The binder covered a largely helical surface of its target, a phage tail assembly protein. Nonpolar side chains lay there among charged and polar ones, with a short loop at one edge.

Target sequence: MKLSLPEIREESFEVKTSIKNIKKMHAYQLELAKSQEKLASVQDGTLEELTKAIALDDMSVINNAEKFITEILGLNKKEVDKLQEFDRGQFMNLQSKLVLSLQGYDDDQIDTMFTEEVDSAEKKVQALKNEKSTTTIN

Starting sequence of the 65-residue minibinder: MDTDELFKKRFDIYLKIAKRFIKKHKGDPKGIAALRDLLEQVAANAPSPKARAEAKARLDKVFNQ

The binder's first helix ran along target L32, Q36 and L39, its second crossed I54, D58 and R88, and its third reached E117. All structures and binding effects here were computed, not measured. Each round altered the best design so far, called the incumbent.

## Round 1: position 10

The first substitution was R to K at position 10. The arginine had hydrogen-bonded to target S35 and the L32 backbone, touched Q36 and V61, and formed a salt bridge with D57. With lysine, the binder's predicted hold tightened, and this became the incumbent. Lysine kept the S35 and D57 bonds and met target L39, suggesting that a slimmer cation fitted better.

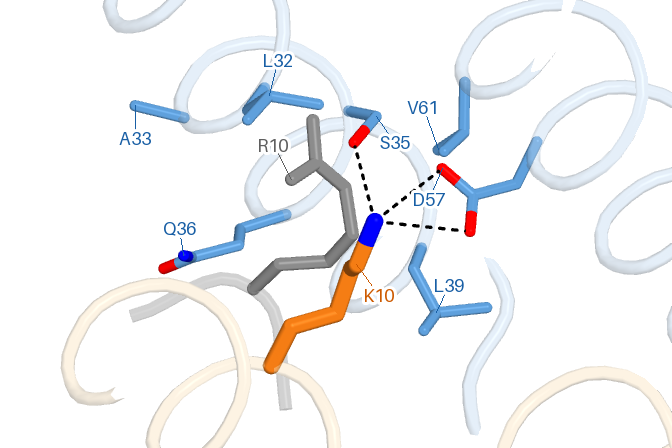
R to K at position 10, with the old side chain gray, the new one orange, and target residues including S35, L39 and D57 blue. Dashes in these pictures mark polar contacts in a single prediction; the text follows the consensus of the predictions, so the two can differ.

## Round 2: position 42

V to K at position 42 replaced a second-helix valine that grazed target I54. Honestly, the mutant looked like a step backward in the prediction and was dropped. Lysine reached I54 and paired with target D58, but confining a long, charged side chain may have cost more than the salt bridge repaid.

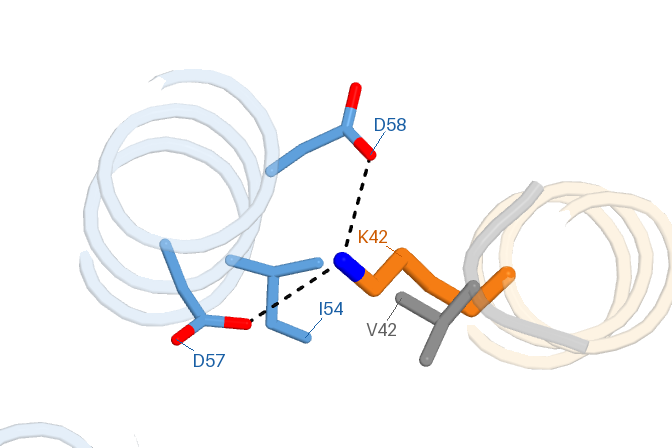
V to K at position 42, beside target I54, D57 and D58.

## Round 3: positions 52 and 61

In the third helix, R to Q at position 52 accompanied K to Q at position 61. The arginine had hydrogen-bonded to target N93, while the lysine had no lasting partner. For this variant, expected binding was weaker than the incumbent's, so neither was kept. Binder Q52 only brushed target M92 and N93, and Q61 stayed free. Their effects could not be separated.

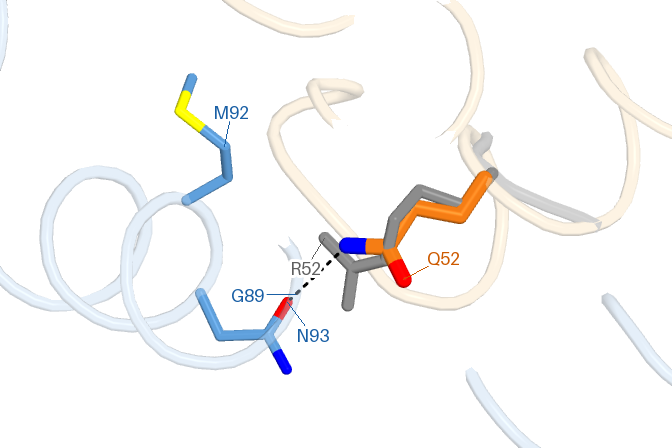
R to Q at position 52, near target G89, M92 and N93.

## Round 4: position 35

Consider L to R at position 35, where a second-helix leucine had skimmed target L47 and I54. It hurt predicted binding and was discarded. Arginine leaned on L47, but binder F21 lost target L47 and L50, and binder Y14 lost its hydrogen bond to target D57. The bulky cation probably disturbed this nonpolar patch.

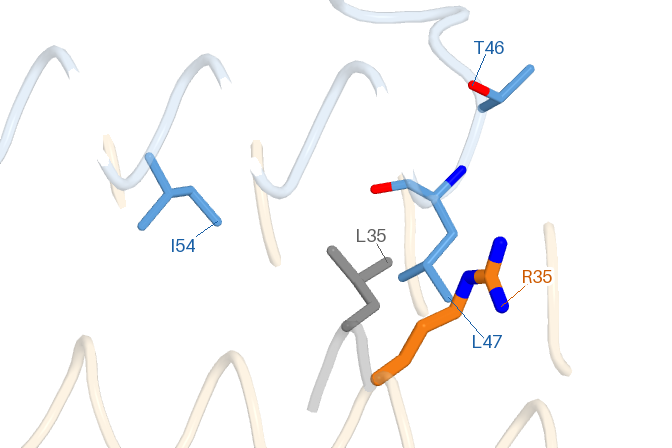
L to R at position 35, with target T46, L47 and I54.

## Round 5: positions 4 and 45

D to S at position 4 came with N to D at position 45. Binder D4 had sat near the similarly charged target E117, and binder N45 had hydrogen-bonded to target D58 and R88. The pair made modelled binding little different, and the incumbent stayed. Serine removed one repulsion, while the new aspartate paired with R88 but approached the acidic D58. Gains and losses may have cancelled.

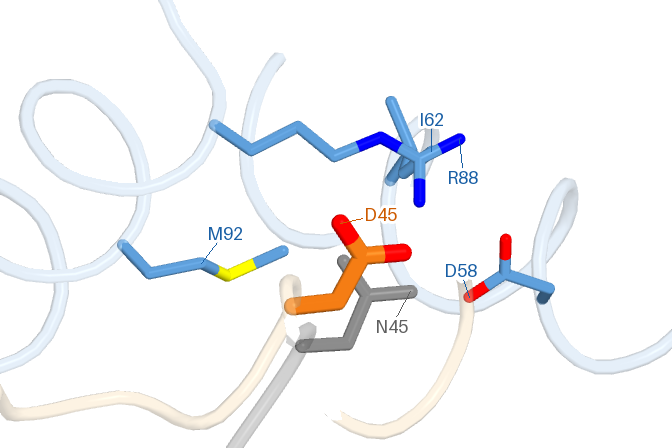
N to D at position 45, among target D58, R88 and M92.

## Round 6: position 19

K to R at position 19 changed a first-helix residue with no persistent target contact. The computed hold was essentially unchanged, and lysine remained. Arginine found no partner either, the likely reason the swap mattered so little.

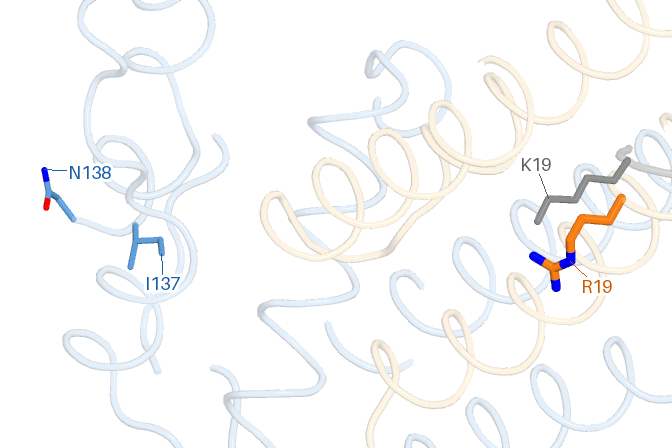
K to R at position 19, with target I137 and N138.

## Round 7: positions 13 and 24

The first helix received I to G at position 13 and K to R at position 24. The isoleucine had rested on target L39, and the lysine had been unengaged. The mutant looked like an improvement in the prediction, and both substitutions were carried forward. Glycine just grazed target Q36, while arginine hydrogen-bonded to the backbone of target Q43, a residue binder F21 now touched too. Anchoring this loop may have helped, though the round isolated neither change.

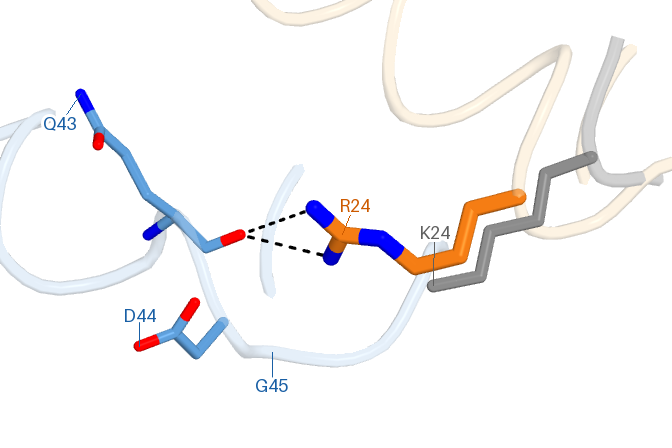
K to R at position 24, beside target Q43, D44 and G45.

## Round 8: position 7

F to H at position 7 replaced a first-helix ring that had no stable contact with the target. For this variant, expected binding was far stronger, making it the incumbent. Histidine settled against target L32 and M92, and binder H25 gained a hydrogen bond to the target's G45 backbone. A smaller, polar ring plausibly suited this partly polar site.

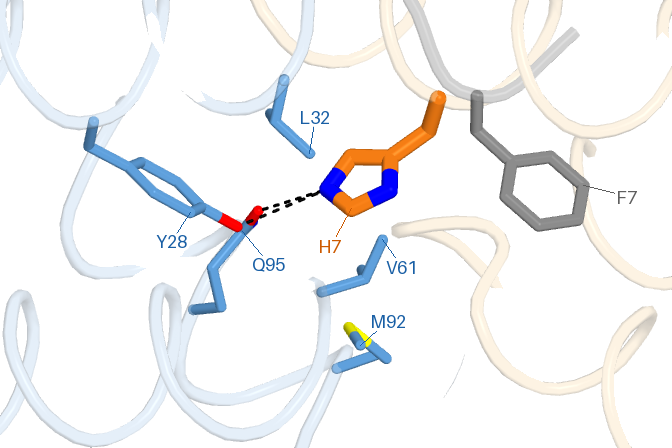
F to H at position 7, among target Y28, L32, M92 and Q95.

## Round 9: positions 24 and 38

Take R to K at position 24 with L to I at position 38. The arginine had bonded to the target's Q43 backbone, and the leucine had covered target T51, I54 and A55. The pair hurt predicted binding and was set aside. Lysine let go of the loop, and isoleucine, which branches nearer the backbone, missed T51. Either loss could have contributed.

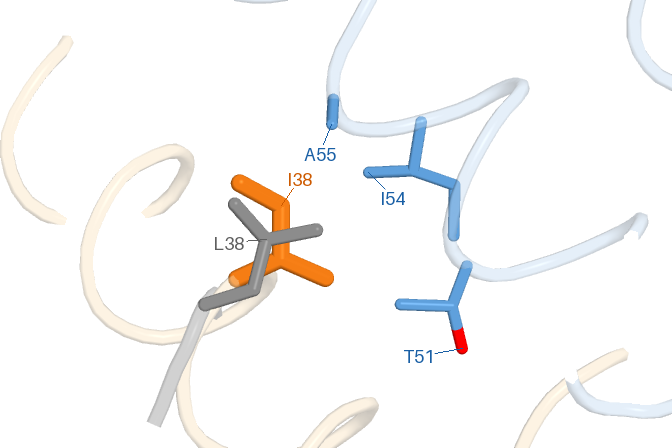
L to I at position 38, by target T51, I54 and A55.

## Round 10: positions 31 and 52

G to F at position 31 was combined with R to H at position 52. The glycine had scarcely reached target L47, while the arginine had touched target G89 and bonded to N93. Together they made modelled binding far weaker, and neither was retained. Phenylalanine pressed on L47, histidine disengaged, and the binder shifted on the target. Added bulk may have forced that movement, but the cause was not isolated.

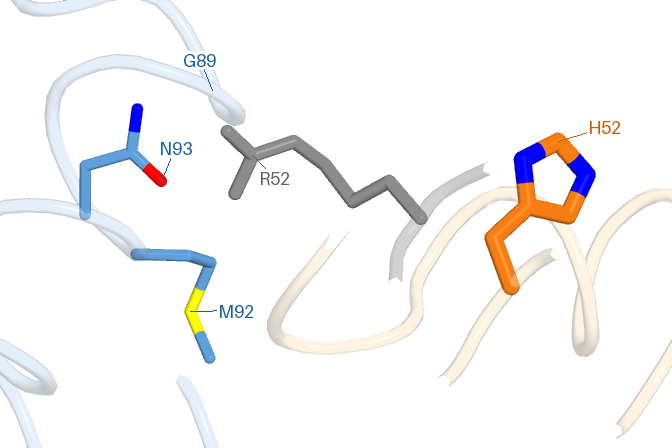
R to H at position 52, near target G89, M92 and N93.

## Round 11: position 24

R to E at position 24 reversed the charge of the residue bonded to the target's Q43 backbone. With glutamate, the predicted hold loosened greatly, so arginine stayed. The loop contact vanished, and binder L6 and H7 lost target L32. Glutamate cannot donate that hydrogen bond and was probably also repelled by target D44.

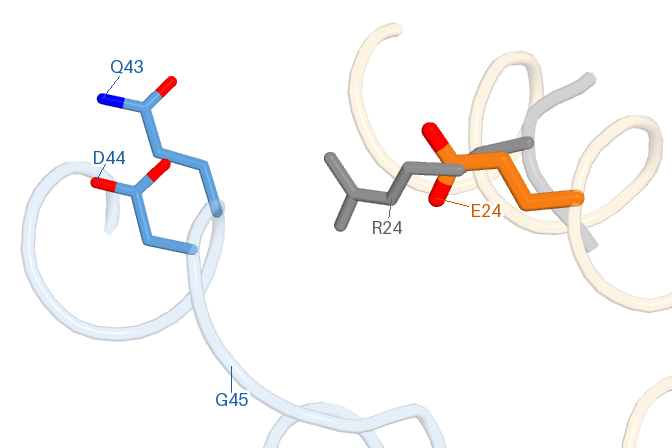
R to E at position 24, beside target Q43, D44 and G45.

## Round 12: positions 17 and 21

I to L at position 17 joined F to Y at position 21 in the first helix. The isoleucine had touched target L39 and L50, and the phenylalanine target Q43, T46, L47 and L50. Frankly, the modelled mutant looked like a step backward, and it was dropped. Leucine kept the old contacts and added Q43, but tyrosine retained only L47 and L50, and binder R24 and H25 lost their hydrogen bonds to the loop. The added hydroxyl perhaps unsettled that edge.

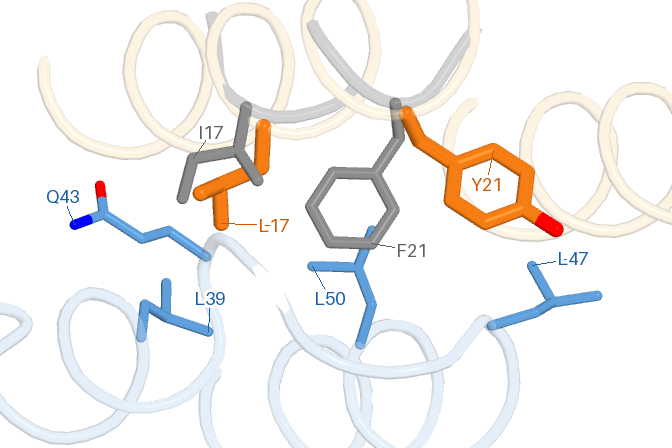
F to Y at position 21 and I to L at position 17, with the old binder overlaid on the new pose, by target L39, Q43, L47 and L50.

## Round 13: positions 17 and 48

I to L at position 17 returned with S to G at position 48, in a binder loop. The isoleucine had lain against target L39 and L50, and the serine had hydrogen-bonded to target E117. Expected binding was stronger than the incumbent's, and both were adopted. Leucine kept the same partners, while the glycine backbone bonded to target N93. Glycine's flexibility may have allowed this, although leucine could also have contributed.

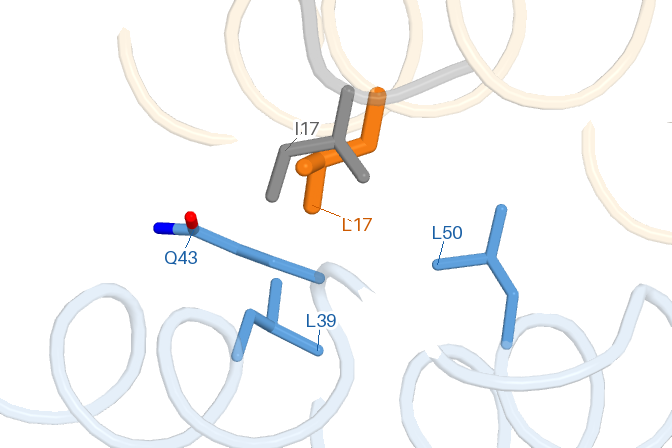
I to L at position 17, by target L39, Q43 and L50.

## Round 14: positions 42 and 45

Now consider V to E at position 42 with N to H at position 45. The valine had rested on target D58, and the asparagine had bonded to target D58 and R88 and touched M92. The pair badly hurt predicted binding and was rejected. Glutamate sat close to D58, histidine merely leaned on R88, and the binder moved. Charge repulsion and lost hydrogen bonds were both plausible causes.

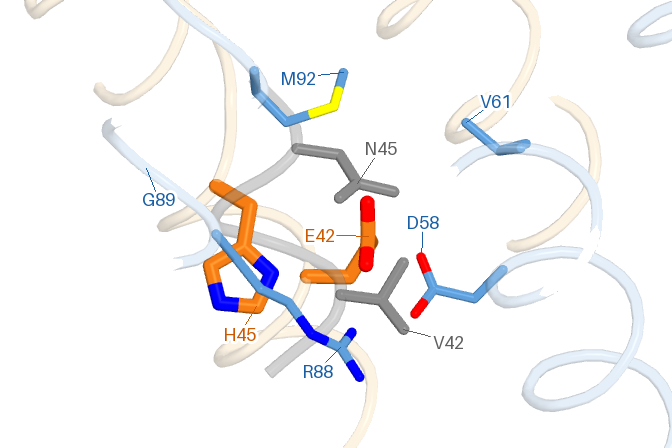
N to H at position 45 and V to E at position 42, near target D58, R88 and M92.

## Round 15: position 7

H to W at position 7 replaced a histidine that by then hydrogen-bonded to target Y28 and Q95 and lay against L32 and M92. It made computed binding weaker, so histidine remained. Tryptophan only skimmed target L32, V61 and M92. Like the original phenylalanine, it seemed too large or too nonpolar to seat well.

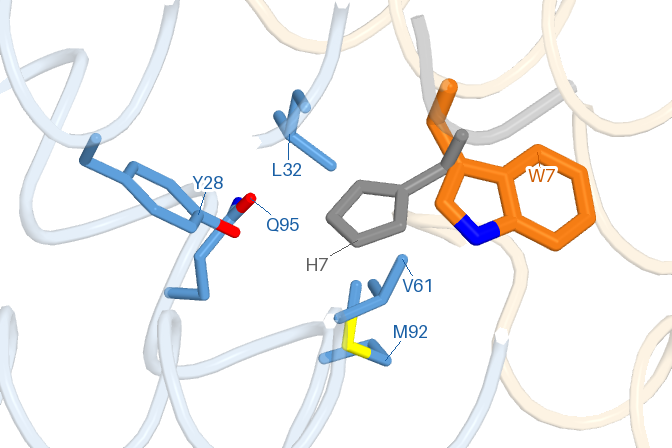
H to W at position 7, among target Y28, L32, M92 and Q95.

## Round 16: positions 44 and 52

A to L at position 44 came with R to Y at position 52. The alanine had touched target R88, and the arginine had bonded to target N93 and the G89 backbone. The predicted hold was about the same, and the incumbent stood. Leucine still met R88, while tyrosine found no regular partner. The contacts did not explain why losing those bonds cost so little.

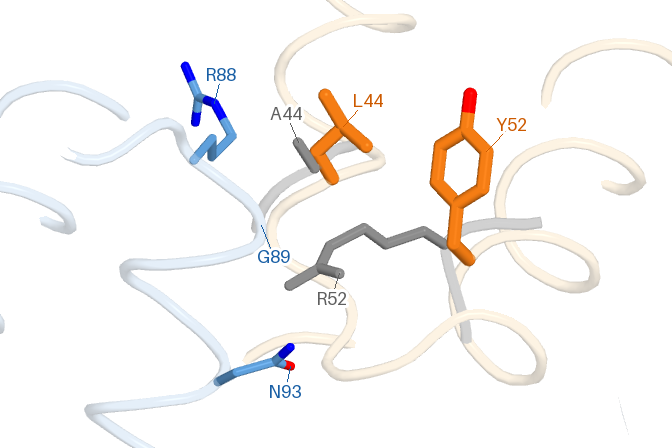
A to L at position 44 and R to Y at position 52, near target R88, G89 and N93.

## The resulting design

The best design came from round 13 and was predicted to bind far better than the start, with a confidently modelled interface. Its new residues were H7, K10, G13, L17, R24 and G48.

Final sequence: MDTDELHKKKFDGYLKLAKRFIKRHKGDPKGIAALRDLLEQVAANAPGPKARAEAKARLDKVFNQ

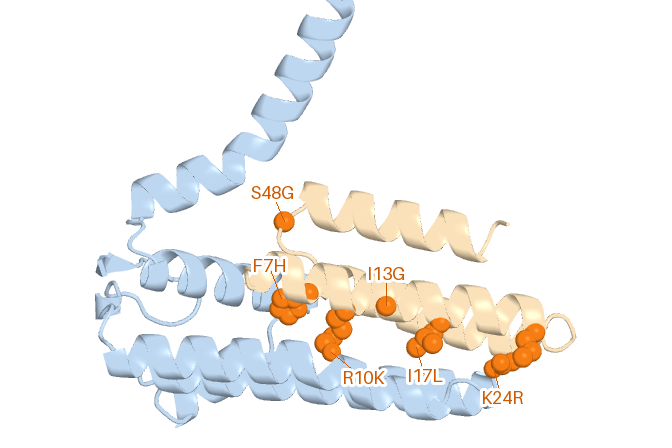
The final complex, with the target pale blue, the binder pale orange, and side chains that differ from the start as orange spheres.

## What this target wanted

The predictions favored a first helix with well-fitted polar anchors. These were histidine at position 7, reaching target Y28 and Q95, lysine at 10, paired with target D57, and arginine at 24, holding the target loop at Q43 and D44. Binder Y14, L17, F21, L35 and L38 covered the nonpolar patch formed by target L39, L47, L50 and I54.

Near target D58, the models favored a small, uncharged valine at binder position 42. Support for N45 and the glycines at 13 and 48 came only from paired substitutions, and the evidence for binder R52 was mixed.

The predictions argued against larger aromatic rings at position 7, an acid at 24, arginine at 35 and lysine at 42. Glutamate at 42, tyrosine at 21 and phenylalanine at 31 were also suspect, though never tried alone. Charge was favored where it could reach a partner while leaving the surrounding packing intact.